User: The target is an SRPBCC domain-containing protein from Pseudomonadota: MSEPHQNAFVIVREFSRPLAAVWKAWSDAGELQQWWGPKGCTIDVHRLEFQPGGIFHYSMNFPGAPAMWGRFNYRDIVAPQRIVWLNSFSNEQGGITRAPFAEACPLEIENTATFDGQGDRTTVTVRAVPFGATAAEVAFFQALKPSMVDGYGGTLDRLEAHLK

The starting design is a 75-residue minibinder: SRRRRRRRKALRLYRLLQRIPERRGNPPLPDYVRSLFEPLLPKNVEAAIRLAKSFLRYFVPGDDEDEEEVEEALR

The two are predicted to dock like this:
């Protein structure tokens, strides 16, 4: 049974760069360190195993606060067109943890990024759905979709700046 | 009313989150703090309170000056 479409968050961005450049930004540790993450923090890449079953493990660093950790578990990669990953918060060792400040957040969010290149332009679509989530966690995700416009949008703004 | 009182509590907690980095000379908290809190407040005031309390505990850990003010706000 597929996830209901209305449960998904979707954001679409076009970049003025060829597919290969955009794909590299999503598949290379040096690139991800420059743009991935929320506005206003720095990211350190601790591990990138860019393959199905592989892990991207990173810290998000804020002045005056403890580092926060995140991870992707890559579920599928069809180069250079699609990446599917489970995203969660993490401990320093790369294990999955809940969001430290929001117990009702789904433990994992399934993200699908698709890449459509046309000459020197590339359209990236990111689709996010709760993964294995309780009804309460799904409801929390739905209430926060407006927040996700700012969150995913801010991260994609960082990608746009990085690619210039 | 009770709902109005609870909304005011949520806002007090949120204002404290905003002031503490400023007092410390730190940058504002990440945008996602605002992005998560503001849309939640009109939809579920109790969840907004829990979120603001969790943010306070996470971003303002055990510091002498801020801890007393945070503990009072958490009551």
């Amino acid at each position: 049974m597929s996830e209901p479409h209305q449960n998904a968050f979707v954001i679409v961005r076009e970049f003025s760069r060829p597919l290969a450049a955009v794909w590299k930004a999503w598949s290379d540790a040096g690139e991800l360190q420059q743009w991935w993450g929320p506005k206003g923090c720095t990211i350190d890449v601790h591990r990138l195993e860019f393959q199905p079953g592989g892990i991207f493990h990173y810290s998000m660093n804020f002045p005056g606060a403890p580092a926060m950790w995140g991870r992707f578990n890559y579920r599928d990669i069809v180069a250079p067109q699609r990446i599917v990953w489970l995203n969660s918060f993490s401990n320093e060792q790369g294990g999955i943890t809940r969001a430290p400040f929001a117990e009702a957040c789904p433990l994992e969010i399934e993200n699908t990024a698709t890449f459509d290149g046309q000459g020197d332009r590339t359209t990236v679509t990111v689709r996010a759905v709760p993964f294995g989530a309780t009804a309460a966690e799904v409801a929390f995700f739905q209430a926060l979709k407006p927040s996700m416009v700012d969150g995913y949008g801010g991260t994609l703004d960082r990608l746009e700046a990085h690619l210039k | 009313s009770r709902r109005r009182r609870r909304r005011r509590k949520a806002l007090r907690l949120y204002r404290l989150l905003q002031r503490i980095p400023e007092r410390r000379g730190n940058p504002p908290l990440p945008d996602y703090v605002r992005s998560l809190f503001e849309p939640l407040l009109p939809k579920n005031v109790e969840a907004a309170i829990r979120l603001a309390k969790s943010f306070l505990r996470y971003f303002v850990p055990g510091d002498d000056e801020d801890e007393e003010e945070v503990e009072e706000a958490l009551r």

Where do they meet?

Reply: On a largely hydrophobic patch of the target. From the binder's helix 2, Y32 lies against target F62, M68 and F101, while P39 and L40 cover a target helix at A143, L144, P146 and S147. From its helix 3, L51, S54 and F55 gather around target F101, and Y58 meets P100. All structures and binding changes here are computed predictions, not measurements.

User: In which direction does Y32F/L40V change binding?

Reply: Predicted binding deteriorates sharply. Both mutations trim helix 2: Y32 loses its hydroxyl beside target F62, M68 and F101, and L40 shortens beside A143 and L144. The mutant cannot be placed reliably, and the pair does not reveal which change matters.

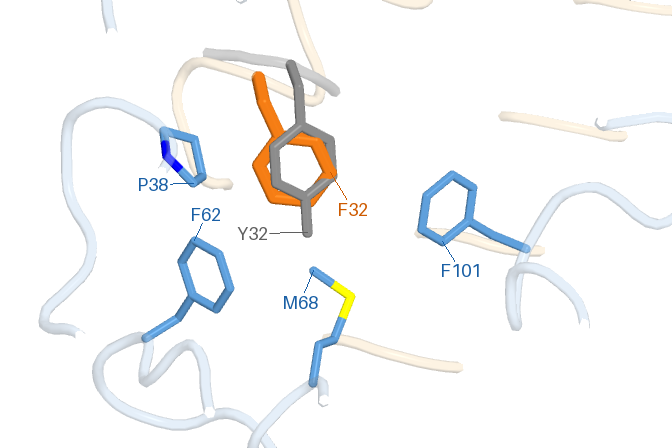
Y32F is shown with target P38, F62, M68 and F101, the old side chain in gray, the new in orange and the target's residues in blue. In every panel, a dashed line is a polar contact in that particular model; the discussion ignores those that don't recur across predictions.

User: How does P27R/L36F rank against the running best, still the starting design?

Reply: Far below it in predicted binding. Binder P27, in a loop, rests on target P63, and L36 in helix 2 grazes F101, L144 and S147. Arginine frees a rigid loop position and phenylalanine adds bulk. Either might disturb the fit, but no dependable pose emerges to show how.

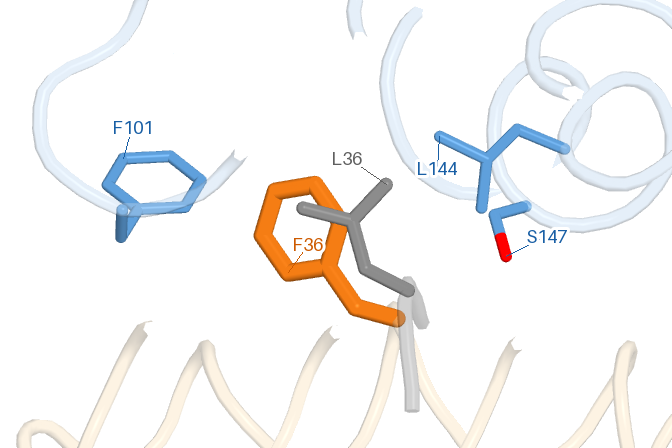
L36F is shown with target F101, L144 and S147.

User: Which way, if any, would Y32F alone move binding?

Reply: Downward, in the prediction. The ring that meets target F62, M68 and F101 remains, yet the binder's placement becomes uncertain. That suggests the hydroxyl matters, although no hydrogen bond to the target explains why.

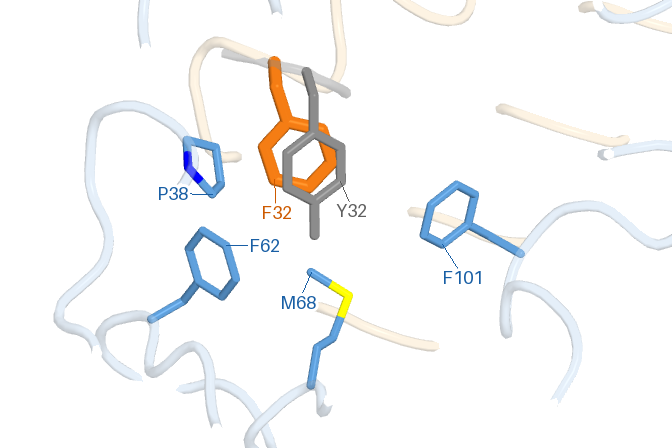
Y32F is shown among target P38, F62, M68 and F101.

User: What happens to binding if we go with K43Q?

Reply: Predicted binding is roughly unchanged. At the end of helix 2, lysine and glutamine both just brush target A143, so the charge seems to matter little in this design. Binder L36 settles against F101, but the starting design remains the running best.

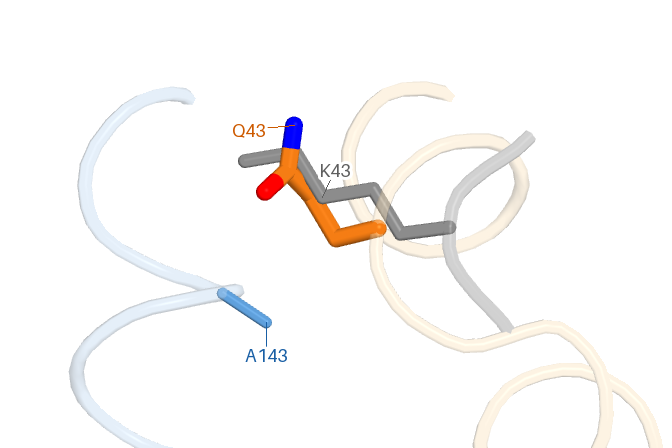
K43Q is shown beside target A143.

User: Does D31W/Y58K shift binding in either direction?

Reply: It is predicted to deteriorate greatly. Binder D31 in helix 2, lightly touching target K39, becomes a bulky aromatic. Y58 in helix 3 trades its ring against P100 for a flexible, charged chain. Losing the ring is a plausible cause, but the changes come together and the pose is unreliable.

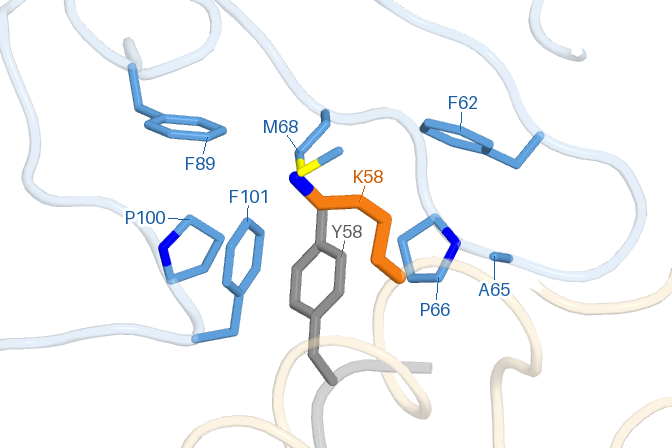
Y58K, with the mutant laid onto the earlier design's pose, is shown among target F62, M68, P100 and F101.

User: Where does Y58F stand against the running best?

Reply: Far below it in modelled binding. Phenylalanine could in principle cover target P100 as tyrosine does, yet no trustworthy arrangement is found. The missing hydroxyl is the only difference, so a ring alone appears insufficient.

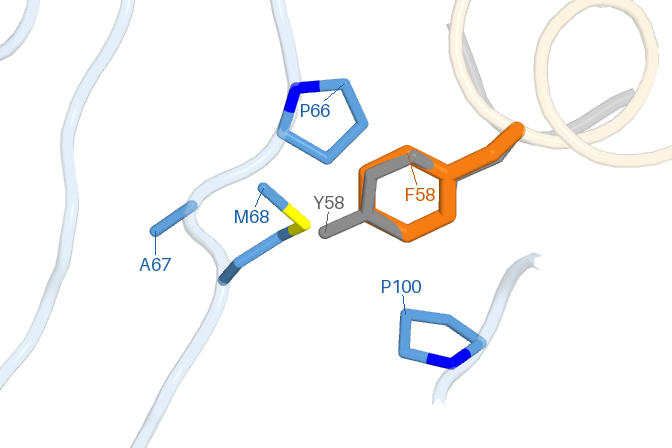
Y58F is shown with target P66, A67, M68 and P100.

User: Which way would Y58V move it?

Reply: Steeply downward, as computed, again without a settled pose. Valine lacks both the hydroxyl and the flat face that lies against target P100, and it suits helices less well. Being hydrophobic does not seem enough here.

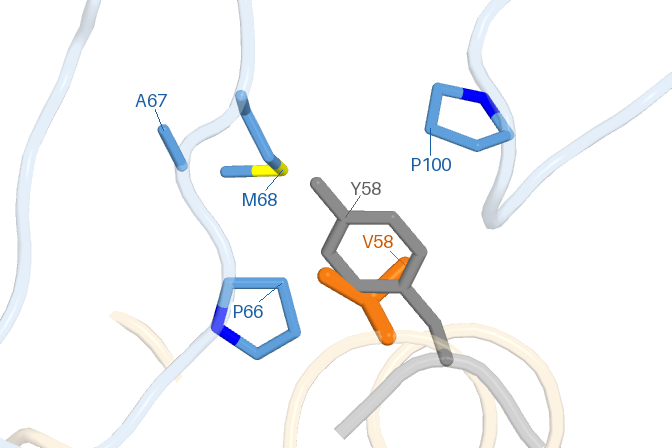
Y58V is shown with target P66, A67, M68 and P100.

User: What happens with S54G?

Reply: Predicted binding improves greatly, and this mutant becomes the running best. Binder S54 in helix 3 presses against target F101 and hydrogen-bonds to its backbone. Glycine gives up that bond and only skims F101, while binder L36 now nestles against it. Removing the side chain probably lets F101 sit more comfortably between the helices, which would outweigh the lost bond.

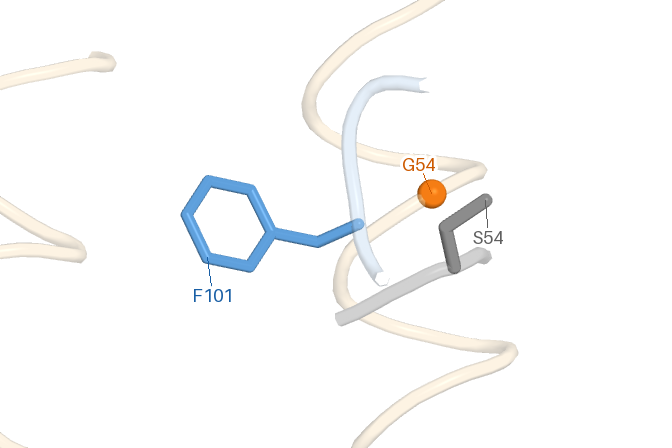
S54G is shown beside target F101.

User: With S54G carried forward, how does R50D change binding?

Reply: Expected binding deteriorates sharply. Binder R50 in helix 3 lies along target F140, a pairing that suits arginine's long chain and flat, positive tip. The short, negative aspartate leaves F140 and only grazes F101, and binder L36 loses its hold on F101. Reach, charge or both could be responsible.

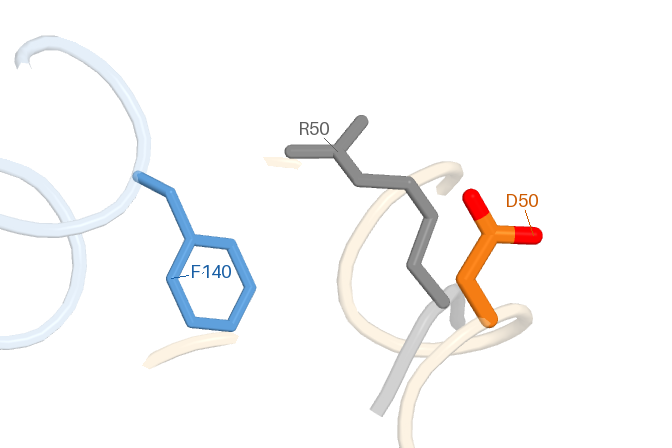
R50D is shown beside target F140.

User: How does R50K/Y58F rank?

Reply: Far below the running best in the prediction. Lysine keeps the contact with target F140. Binder Y58, which now lies against P66, P100 and F101, exchanges F101 for M68 on becoming phenylalanine. Given its earlier result, Y58F could explain the drop, so the effect of lysine stays unknown.

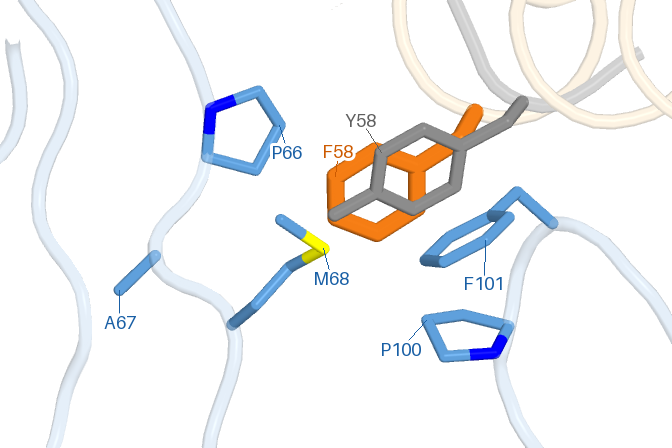
Y58F is shown with target P66, M68, P100 and F101.

User: In what direction would A47F move binding?

Reply: Far downward, by prediction. Binder A47 in helix 3 is in slight contact with target F140 and A143, and phenylalanine engages both, along with L144. Binder F59 also gains M68, but L36 and Y58 lose F101, and P30 loses A65. The large ring probably levers the binder out of its seat.

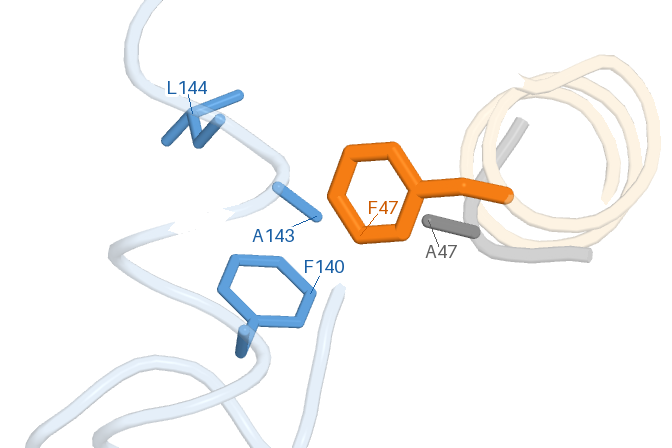
A47F is shown with target F140, A143 and L144.

User: What if we go with P27T/R34L?

Reply: Predicted binding gets much weaker. In the binder's loop, threonine keeps proline's current contact with target G64 and adds a hydrogen bond to its backbone. In helix 2, leucine abandons R34's faint contact with D150. Binder L36 moves from F101 to S147, Y32 loses M68, and P30 loses A65. The new bond evidently does not compensate, though neither mutation can be blamed alone.

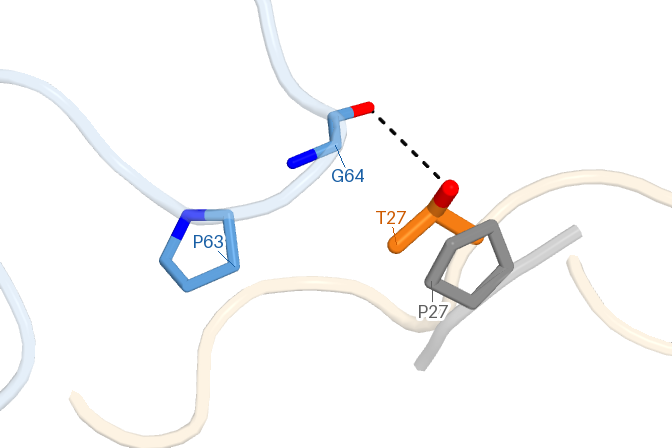
P27T, with the old binder laid onto the new pose, is shown beside target P63 and G64.

User: How does K43Q change binding now that G54 is present?

Reply: Modelled binding deteriorates sharply, though the same mutation is neutral in the starting design. Here binder K43 rests against target P146, and the shorter glutamine makes no lasting contact. Binder P30 also loses A65, and Y58 loses F101. The lysine seems to have acquired a role, so a mutation tolerated in one design can be costly in the next.

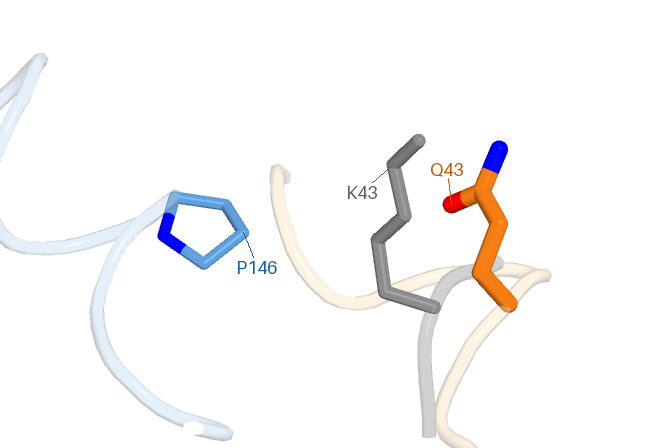
K43Q is shown beside target P146.

User: How should D31E/L40V be ranked?

Reply: Above the running best in predicted binding, so it takes over, with G54 retained. In helix 2, glutamate only brushes target K39, as aspartate does. Valine keeps L144 but releases A143, and binder L51 loses F101. These contacts do not explain the gain. Glutamate's greater liking for helices or valine's smaller size might help, but neither is tested alone.

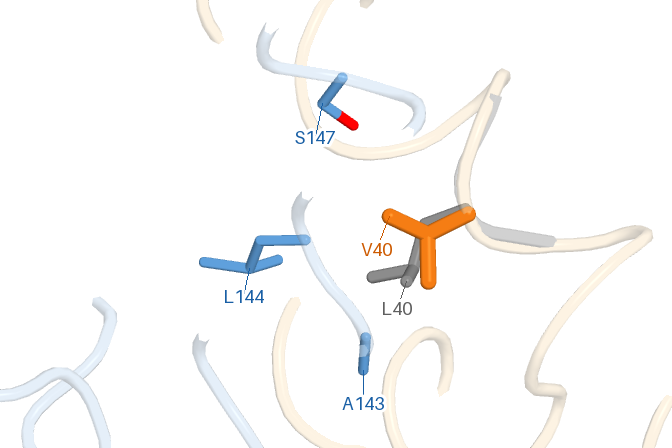
L40V is shown with target A143, L144 and S147.

User: From there, which way would K43Q/A47F move binding?

Reply: Steeply downward, as modelled. Glutamine again loses target P146, and phenylalanine spreads from F140 onto A143 and L144. The interface rearranges: binder Y32 trades F101 for P38, V40 trades L144 for P146, N44 leaves A143, and Y58 gains a hydrogen bond to the A67 backbone. Each mutation is costly alone in the S54G design, so both probably contribute.

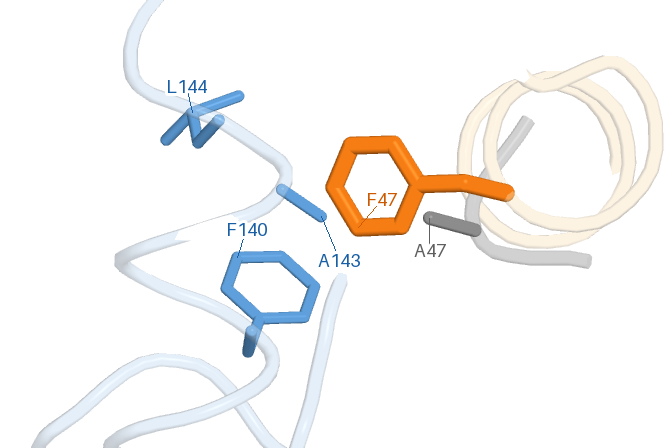
A47F is shown against target F140, A143 and L144.

User: What happens to binding with Y32F/Y58F?

Reply: It is expected to get much weaker. Binder F32 keeps target F62, M68 and F101 and adds P38, while F58 again swaps F101 for M68. Binder F59 takes up A65 as P30 lets go. Much of the packing survives, so the contacts explain little, but the result agrees with each hydroxyl's removal alone.

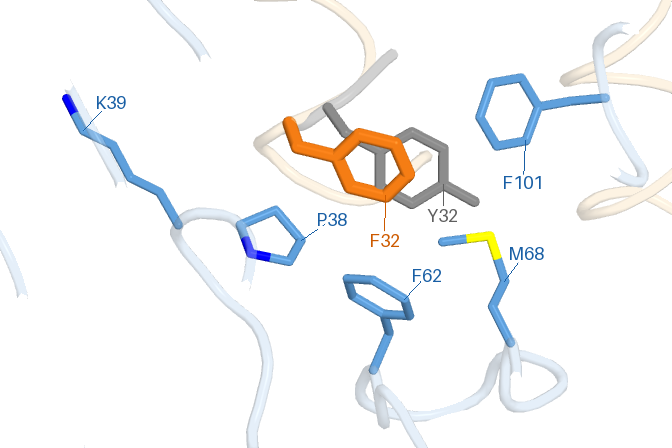
Y32F is shown with target P38, K39, F62, M68 and F101.

User: In which direction does P39S/I49V change binding?

Reply: Predicted binding deteriorates greatly. Binder P39 in helix 2 fits against target P146 and S147, whereas serine hydrogen-bonds to the A143 backbone instead. Binder L36 loses its backbone hydrogen bond to S147, and F59 gains A65. Position 49 in helix 3 stays clear of the target either way. That makes proline's loss the likelier cause, though valine could affect the fold.

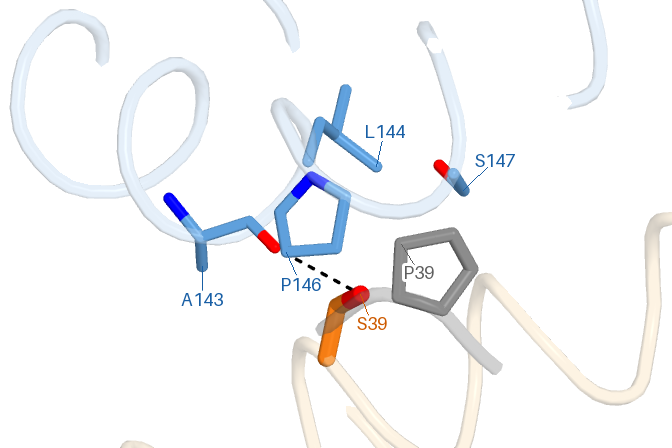
P39S, with the old binder laid onto the new pose, is shown with target A143, L144, P146 and S147.

User: Which design is best overall?

Reply: The one carrying D31E/L40V/S54G, predicted to bind far better than the start and with a confidently modelled interface: SRRRRRRRKALRLYRLLQRIPERRGNPPLPEYVRSLFEPVLPKNVEAAIRLAKGFLRYFVPGDDEDEEEVEEALR

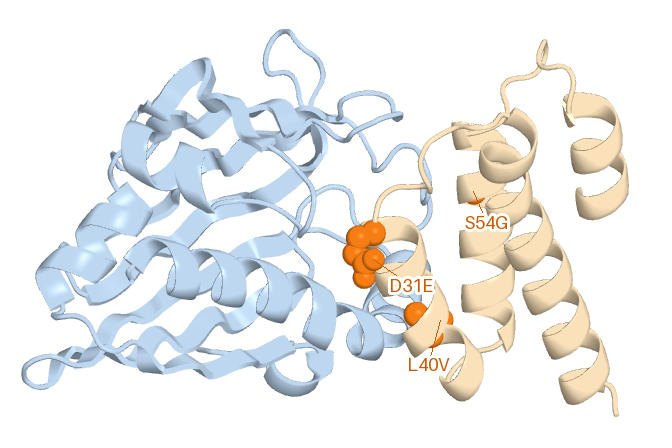
The whole final complex shows the target in pale blue, the binder in pale orange and the side chains that differ from the start as orange spheres.

User: What does this target want from a binder?

Reply: The predictions favor enclosing target F101 with hydrophobic side chains, here binder Y32, L36, F55 and Y58, with glycine at 54 apparently leaving it room. They favor tyrosine over phenylalanine at both 32, against target F62 and M68, and 58, against P66 and P100.

Along the target helix, they favor compact binder residues: P39 against P146 and S147, V40 against L144, and A47 against F140. Binder L51 covers F140 and L144, and the backbones of S35 and L36 hydrogen-bond to S147. Long, positive side chains suit binder positions 43, against P146, and 50, against F140 and A104. E31 and V40 are supported only as a pair, and P39 is never changed alone.

The predictions argue against removing either tyrosine hydroxyl, putting a bulky ring at 47, placing aspartate at 50, or swapping K43 for glutamine once it reaches P146. A new contact or hydrogen bond is no sign of progress by itself, especially when it loosens the packing around target F101.